# Designing a minibinder against a cyanobacterial universal stress protein

A histidine stood out at this site on a universal stress protein from Cyanophyceae, projecting from a helix beside a strand and the start of the chain. Everything described here, structures and outcomes alike, came from prediction and may not match real binding.

Target sequence: MFNKILVALNTNAIGQQIFEHALTLATASNAELLLLHVISPSDDGYLDASTMETYSVYDNVNYYVNQWESLKQEGIEFLTLLNNQAIAKGIASDSTQKIGEPSRTICEVARSSQADLIVLGRRGLSGMSEFFLGSVSNYVLHHAPCSVLTVQGVT

Starting binder, 89 residues: EEPIAKIVIELPDGSWVVAEVYPPEDTDGGDYLVEVKLYDAGIENDEDAEPAETYFVRLYNPDDDLEAILRDLAAILAFAKLRLLARNR

This is the structural model for those sequences.
Amino acid sequence: MFNKILVALNTNAIGQQIFEHALTLATASNAELLLLHVISPSDDGYLDASTMETYSVYDNVNYYVNQWESLKQEGIEFLTLLNNQAIAKGIASDSTQKIGEPSRTICEVARSSQADLIVLGRRGLSGMSEFFLGSVSNYVLHHAPCSVLTVQGVT
Amino acid sequence: EEPIAKIVIELPDGSWVVAEVYPPEDTDGGDYLVEVKLYDAGIENDEDAEPAETYFVRLYNPDDDLEAILRDLAAILAFAKLRLLARNR
């Protein structure tokens, strides 16, 4: 039976769906939640080395700093909202925000927090993409130090 | 590859769950891979039906502990049943 569930989330409608699935599982297992938001510089458009070489970096530095602060704040607000929803249903829940490559970061947080289950999203698309996991979920499924459940997004 | 176990659970409303368990050959260590498919009510039980939701689960098994695996599998199935009930309301 699972006791501590790490939930890897992005700040979008898919993230809300992943949280709702994890909350259902925590209820069925009497588990606590740890909500993780990973901000990836390359995936979130935070840093683009080709842009920095091609254009004036002086004008772009303030733009990237402001985008970074906005991403952090949006994530904090999202995690706070979800934590409050879990607590309202009687489920112990904490949250953390990390900067880094998502797949390795998820596995490291699972290890350090002693999570016994990771819940994360899977890119669910019709056709050929139905047979291909996203690179993050595929890495986590093969390298995590605990059980993993992938949630297929609703389309 | 072929599953070593297939579990089918039909709910009173006619919705149903299929869980297929795969052996450790394609997972790290002694871990099991489970594919769980949820079907809404009114879909005939056949392999060509389109599931409403699909989950991929790796059950971590460092100690080759069958009882722990079965408890974890039971938790996944309970979760799947609750998800189907929520979808049909």

The binder's fourth strand paired with the target's backbone at Val148 and Thr150, while its helix covered target Phe2, Thr24 and Leu25. Both elements met that histidine, His21. Each trial modified the best design so far, called the incumbent.

## Trial 1: Glu20→Asp

Glu20→Asp came out far behind in the prediction. This residue, on the binder's second strand, had no consistent target contact, yet shortening it left the binder without a reliable placement. The contacts did not explain why.

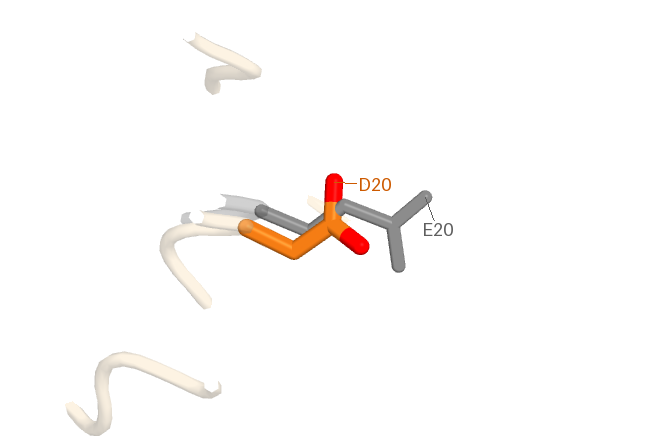
Glu20→Asp, with no target residue nearby; close-ups show old side chains in gray, new ones in orange and target residues in blue. Here and below, any dashes link polar atoms that lie close in one sampled model; some don't hold up in repeat predictions, and the text doesn't count them.

## Trial 2: Leu59→Ile

Leu59→Ile was predicted to destabilize the complex greatly. The leucine, on the pairing strand, had only grazed target Phe2 and Ser147, but the variant could not be docked convincingly. Branching nearer the backbone may have disturbed local packing.

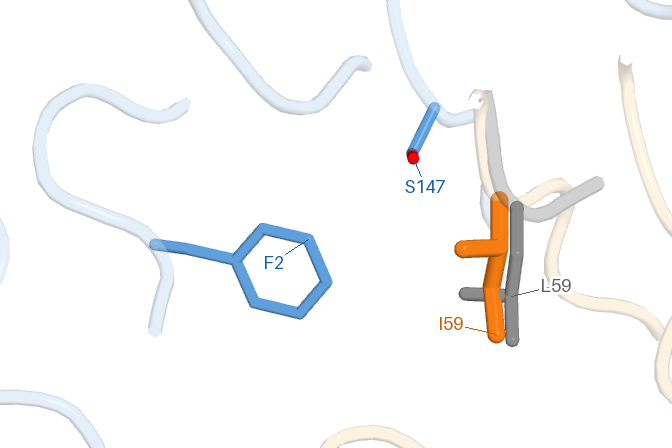
Leu59→Ile beside target Phe2 and Ser147.

## Trial 3: Asp72→Phe

With Asp72→Phe, the design fell far behind in the prediction. The helix aspartate had hydrogen-bonded to the backbone of target Met1 and rested against Phe2. Phenylalanine cannot form that bond, which may explain why no dependable arrangement emerged.

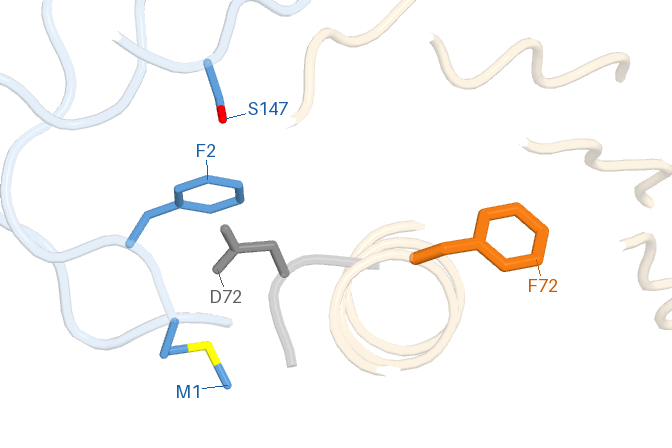
Asp72→Phe beside target Met1, Phe2 and Ser147.

## Trial 4: Phe56→Trp, Arg71→Phe, Phe79→Gln

Together, Phe56→Trp, Arg71→Phe and Phe79→Gln were predicted to be strongly destabilizing. Binder Phe56 had paired with target Thr150, Arg71 had brushed Met1, and Phe79 had covered His21, Thr24, Leu25 and Leu149. The docking became uncertain. Polar glutamine plausibly suited that largely hydrophobic patch poorly, but no substitution was isolated.

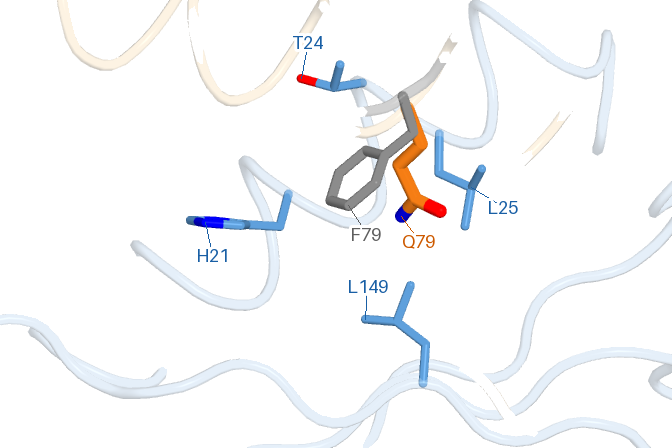
Phe79→Gln beside target His21, Thr24, Leu25 and Leu149.

## Trial 5: Arg83→Tyr

Arg83→Tyr came out behind by a wide predicted margin. The helix arginine had hydrogen-bonded to target His21 and lain along it and Thr24. No trustworthy placement remained, perhaps because a rigid ring fitted worse than a flexible chain.

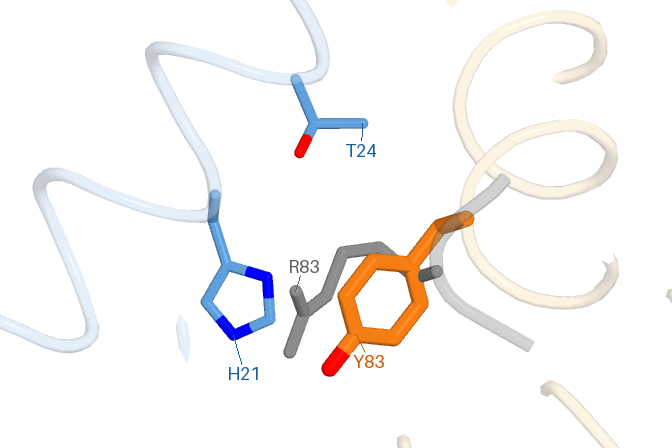
Arg83→Tyr beside target His21 and Thr24.

## Trial 6: Thr54→Ala, Tyr55→Phe, Arg71→Ala

The prediction put Thr54→Ala, Tyr55→Phe and Arg71→Ala far behind. Binder Thr54 and Arg71 had touched the target only lightly, whereas Tyr55 had hydrogen-bonded to His21 and leaned on it and Val151. Removing its hydroxyl was one possible reason the docking became unreliable, though all three changed together.

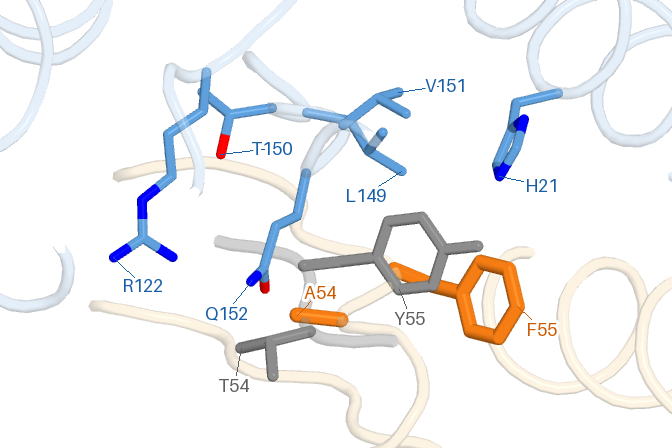
Tyr55→Phe and Thr54→Ala near target His21, Arg122 and Leu149 through Gln152.

## Trial 7: Lys37→Asp

Lys37→Asp came out far ahead in the prediction and became the incumbent. Neither residue at this third-strand position touched the target consistently. The charge reversal may have acted through the binder's own fold, but the contacts offered no explanation.

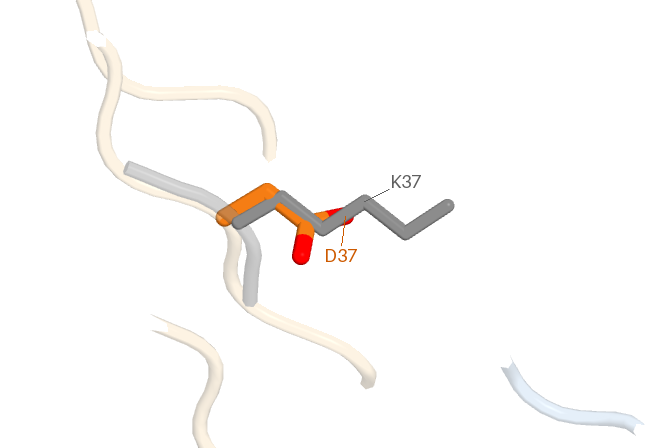
Lys37→Asp, with no target residue nearby.

## Trial 8: Glu53→Asn, Tyr60→Trp, Phe79→His

A large destabilization was predicted for Glu53→Asn, Tyr60→Trp and Phe79→His. Binder Glu53 had hydrogen-bonded to target His21, the loop residue Tyr60 had lain across Pro145, Cys146 and Ser147, and Phe79 had covered the patch around Leu25. The variant lacked a credible placement. Shorter reach, extra bulk or added polarity, respectively, could have been responsible.

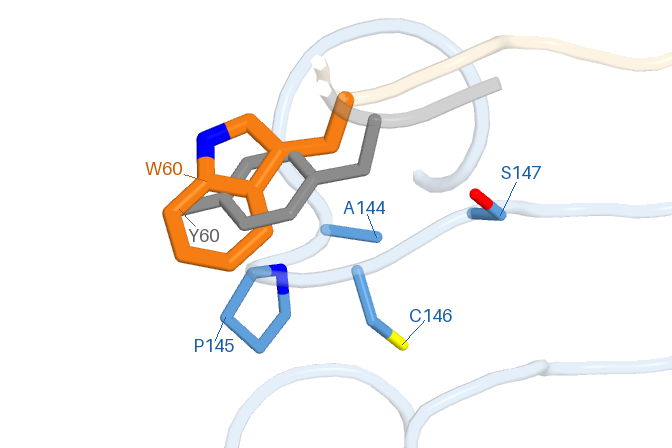
Tyr60→Trp beside target Ala144, Pro145, Cys146 and Ser147.

## Trial 9: Glu53→Gln

Glu53→Gln landed far behind in the prediction. The strand glutamate had hydrogen-bonded to target His21, and the variant found no reliable position. Glutamine keeps the length and can still hydrogen-bond, so the old contact alone did not explain the drop.

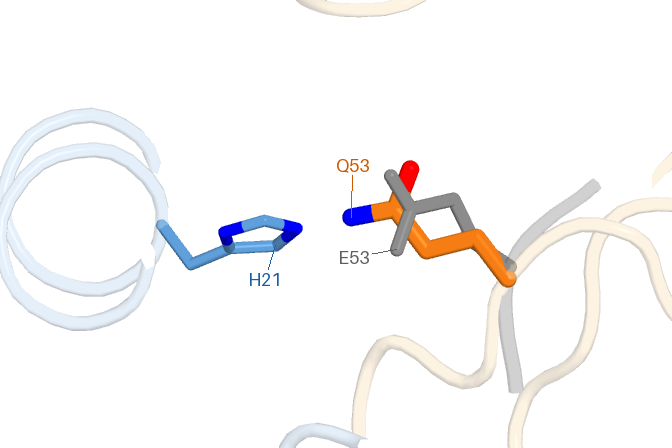
Glu53→Gln beside target His21.

## Trial 10: Arg83→Met

Arg83→Met was predicted to destabilize the complex severely, leaving its arrangement uncertain. Methionine could offer a flexible chain to target His21 and Thr24, but not arginine's hydrogen bond to His21. That loss may have mattered in this particular background.

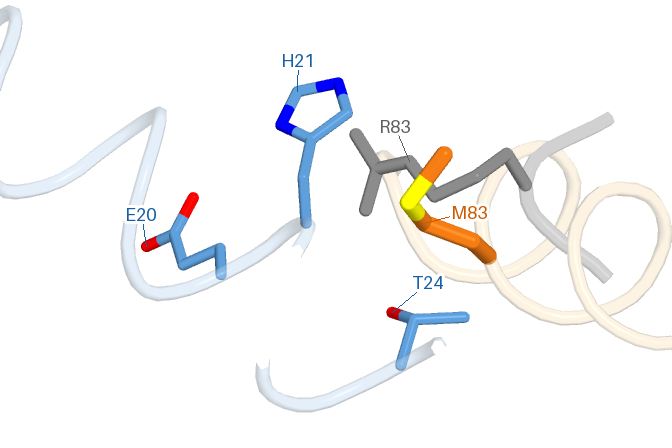
Arg83→Met beside target Glu20, His21 and Thr24.

## Trial 11: Pro24→Ala, Leu82→Arg, Arg83→Met

Pro24→Ala, Leu82→Arg and Arg83→Met were together predicted to stabilize the complex, and all were carried forward. Binder loop position 24 stayed out of contact. Arg82 lay against target Thr24 and Ala28 as leucine had, while Met83 retained contact with His21 and Thr24 without the hydrogen bond. New hydrogen bonds joined binder Asp26 to target His142 and the binder's Thr54 backbone to Arg122.

Methionine had fared badly alone, so its effect evidently depended on its companions. Arg82 may have replaced the lost positive charge, though no trial tested this.

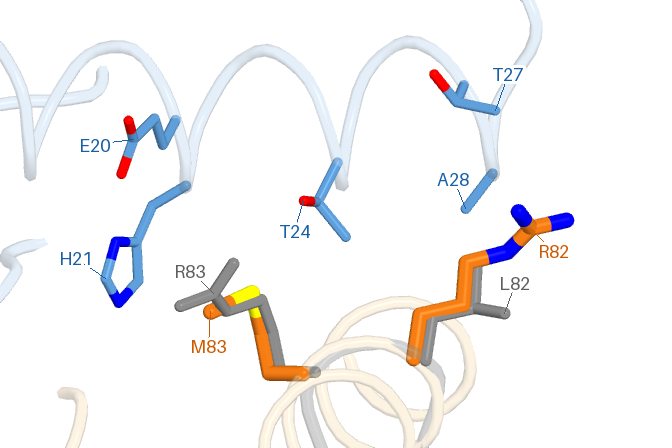
Arg83→Met and Leu82→Arg beside target Glu20, His21, Thr24, Thr27 and Ala28.

## Trial 12: Thr54→Glu, Tyr60→Leu, Asp72→Asn

Thr54→Glu, Tyr60→Leu and Asp72→Asn came out behind in the prediction. Binder position 54 traded its backbone bond to target Arg122 for pairing and packing with Gln152. Leu60 still touched Pro145 and Cys146 and kept the backbone bond to Ser147, but covered that serine less. Asn72 preserved the aspartate's contacts. The first two substitutions were therefore the more visible suspects, though neither was isolated.

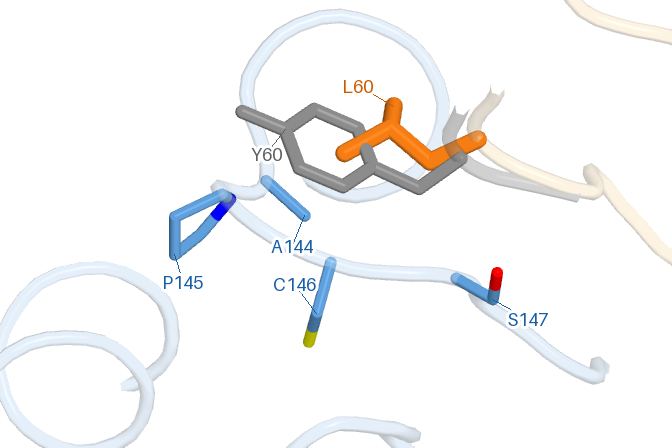
Tyr60→Leu beside target Ala144, Pro145, Cys146 and Ser147.

## Trial 13: Phe79→Leu

Phe79→Leu moved ahead in the prediction and became the incumbent. Leucine kept the contacts with target His21, Thr24 and Leu25 but no longer reached Leu149. A smaller side chain that remained hydrophobic may have let the binder's helix seat more comfortably.

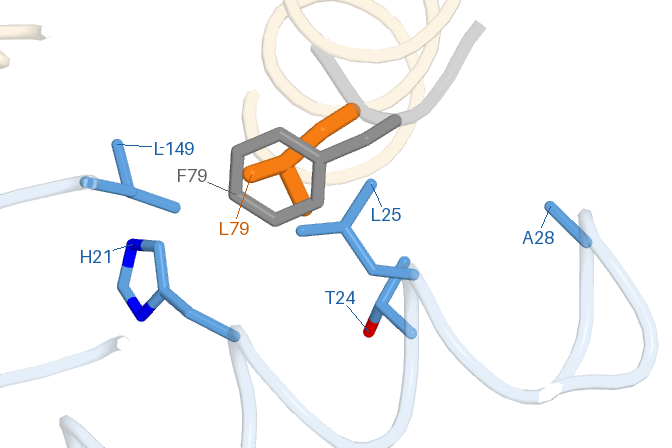
Phe79→Leu beside target His21, Thr24, Leu25, Ala28 and Leu149.

## Trial 14: Glu53→Gln

On this incumbent, Glu53→Gln came out about level in the prediction and was not kept. Glutamine retained the hydrogen bond to target His21, nestled against it and Val151, and bonded to the Gln152 backbone. Binder Thr54 switched from target Arg122 to Gln152, and Tyr55 gained contact with Val151. The contrast with trial 9 suggested that the need for charge here depended on the rest of the binder.

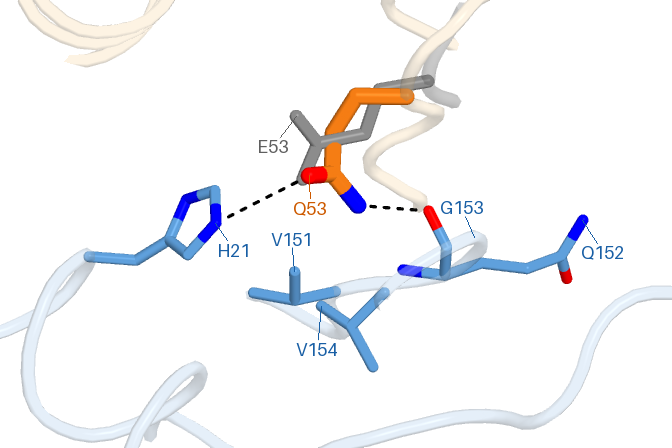
Glu53→Gln beside target His21, Val151 and Gln152.

## Trial 15: Glu1→Pro

Glu1→Pro left predicted stability essentially unchanged, and the incumbent stayed. The binder's first residue had no lasting target contact in either form. Binder Glu53 settled against target His21, without evident benefit.

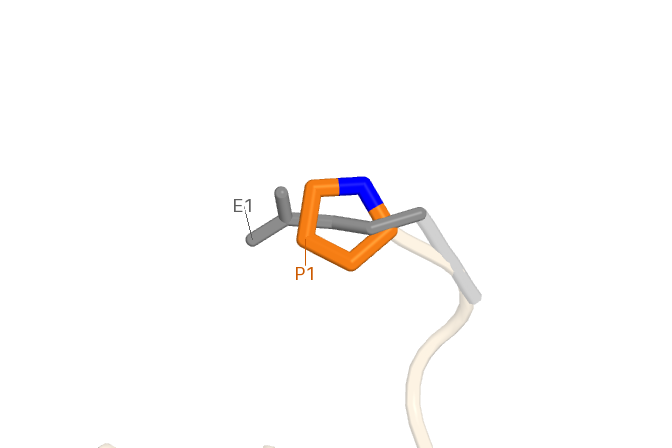
Glu1→Pro, with no target residue nearby.

## Trial 16: Ala75→Glu

Ala75→Glu was predicted to destabilize the complex. The helix alanine had sat against target Phe2, whereas glutamate made no persistent contact. A long, charged side chain probably suited that aromatic ring poorly, and a new contact between binder Tyr55 and target Val151 did not compensate.

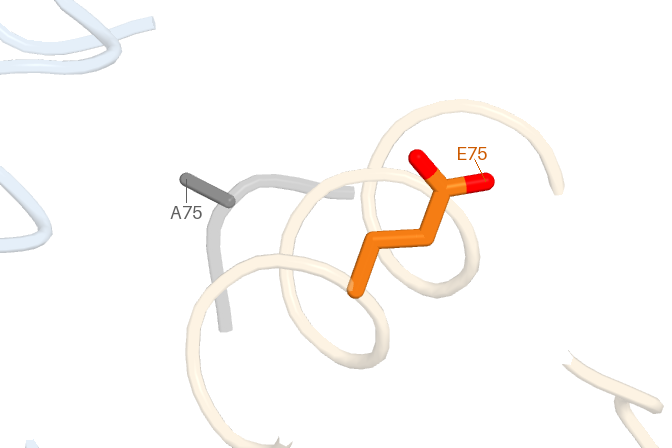
Ala75→Glu, with no target residue close enough to draw.

## Trial 17: Ile4→Val

Ile4→Val roughly tied with the incumbent in the prediction and was not adopted. Neither side chain on the binder's first strand engaged the target, and trimming one carbon appeared tolerable.

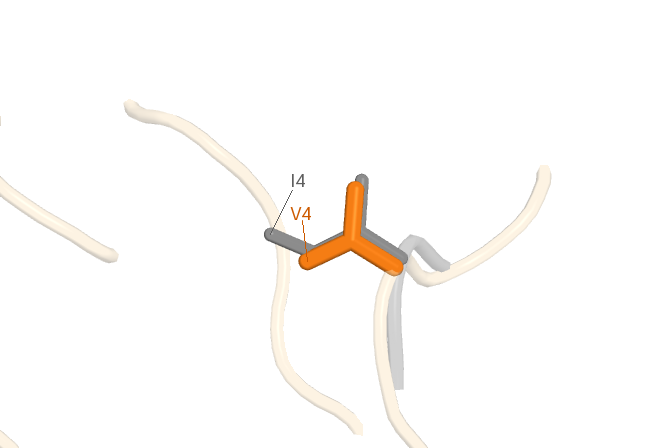
Ile4→Val, with no target residue nearby.

## Trial 18: Glu53→His, Leu79→Ser, Arg82→Lys

Glu53→His, Leu79→Ser and Arg82→Lys fell far behind in the prediction. Binder His53 engaged target Gln152 instead of His21, Ser79 merely skimmed Thr24, and Lys82 lost hold of Thr24 and Ala28. The binder shifted, gaining contacts with target Val151, Val148 and Met1, but its Asp72 and Ala75 left Phe2 and the bond to Met1 broke. The helix had apparently lost its footing, though the cause could not be assigned to one substitution.

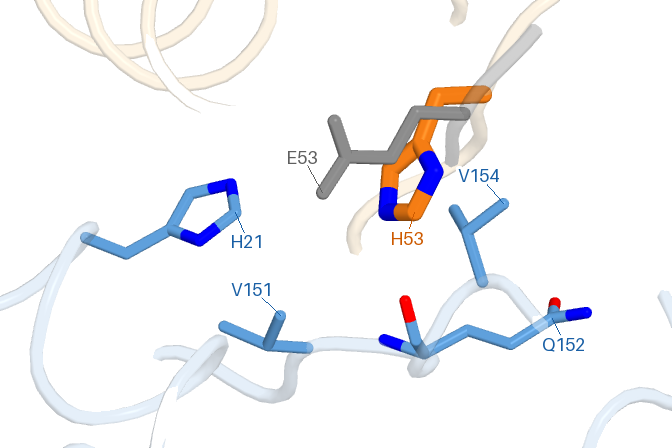
Glu53→His beside target His21, Val151, Gln152 and Val154.

## What this target wants

The best design came from trial 13 and carried Pro24→Ala, Lys37→Asp, Phe79→Leu, Leu82→Arg and Arg83→Met. It was far ahead of the start in the prediction, with a confidently modelled interface.

Final sequence: EEPIAKIVIELPDGSWVVAEVYPAEDTDGGDYLVEVDLYDAGIENDEDAEPAETYFVRLYNPDDDLEAILRDLAAILALAKRMLLARNR

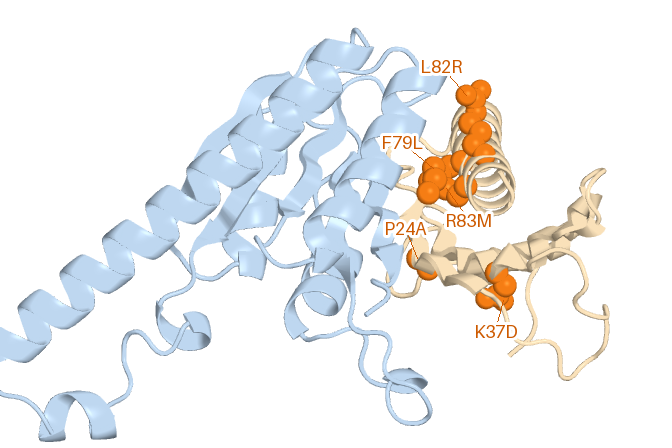
The final complex, with the target pale blue, the binder pale orange and side chains differing from the start as orange spheres.

The predictions favored a binder strand pairing through positions 56 and 58 with target Thr150 and Val148, with Phe56 against Arg122 and Leu133, and Arg58 against Leu141. Target His21 was served by hydrogen-bonding side chains: Tyr55 and Glu53, with glutamine tolerated at 53 only in the later background. Binder Tyr60 covered target Pro145 through Ser147.

On the binder's helix, the predictions favored small Ala75 and hydrophobic Ile76 against target Phe2, with Asp72 bonding to the Met1 backbone. Position 79 preferred a medium hydrophobe, leucine, over phenylalanine. Long, flexible Arg82 and Met83 covered the target's helix, but were supported only together and with binder Ala24. Away from the interface, binder Asp37 and Glu20 were favored for reasons the contacts did not reveal.

The predictions argued against phenylalanine at 72, glutamate at 75, tyrosine at 83 and isoleucine at 59. Polar residues at 79 were also disfavored, though they were only tried alongside other substitutions.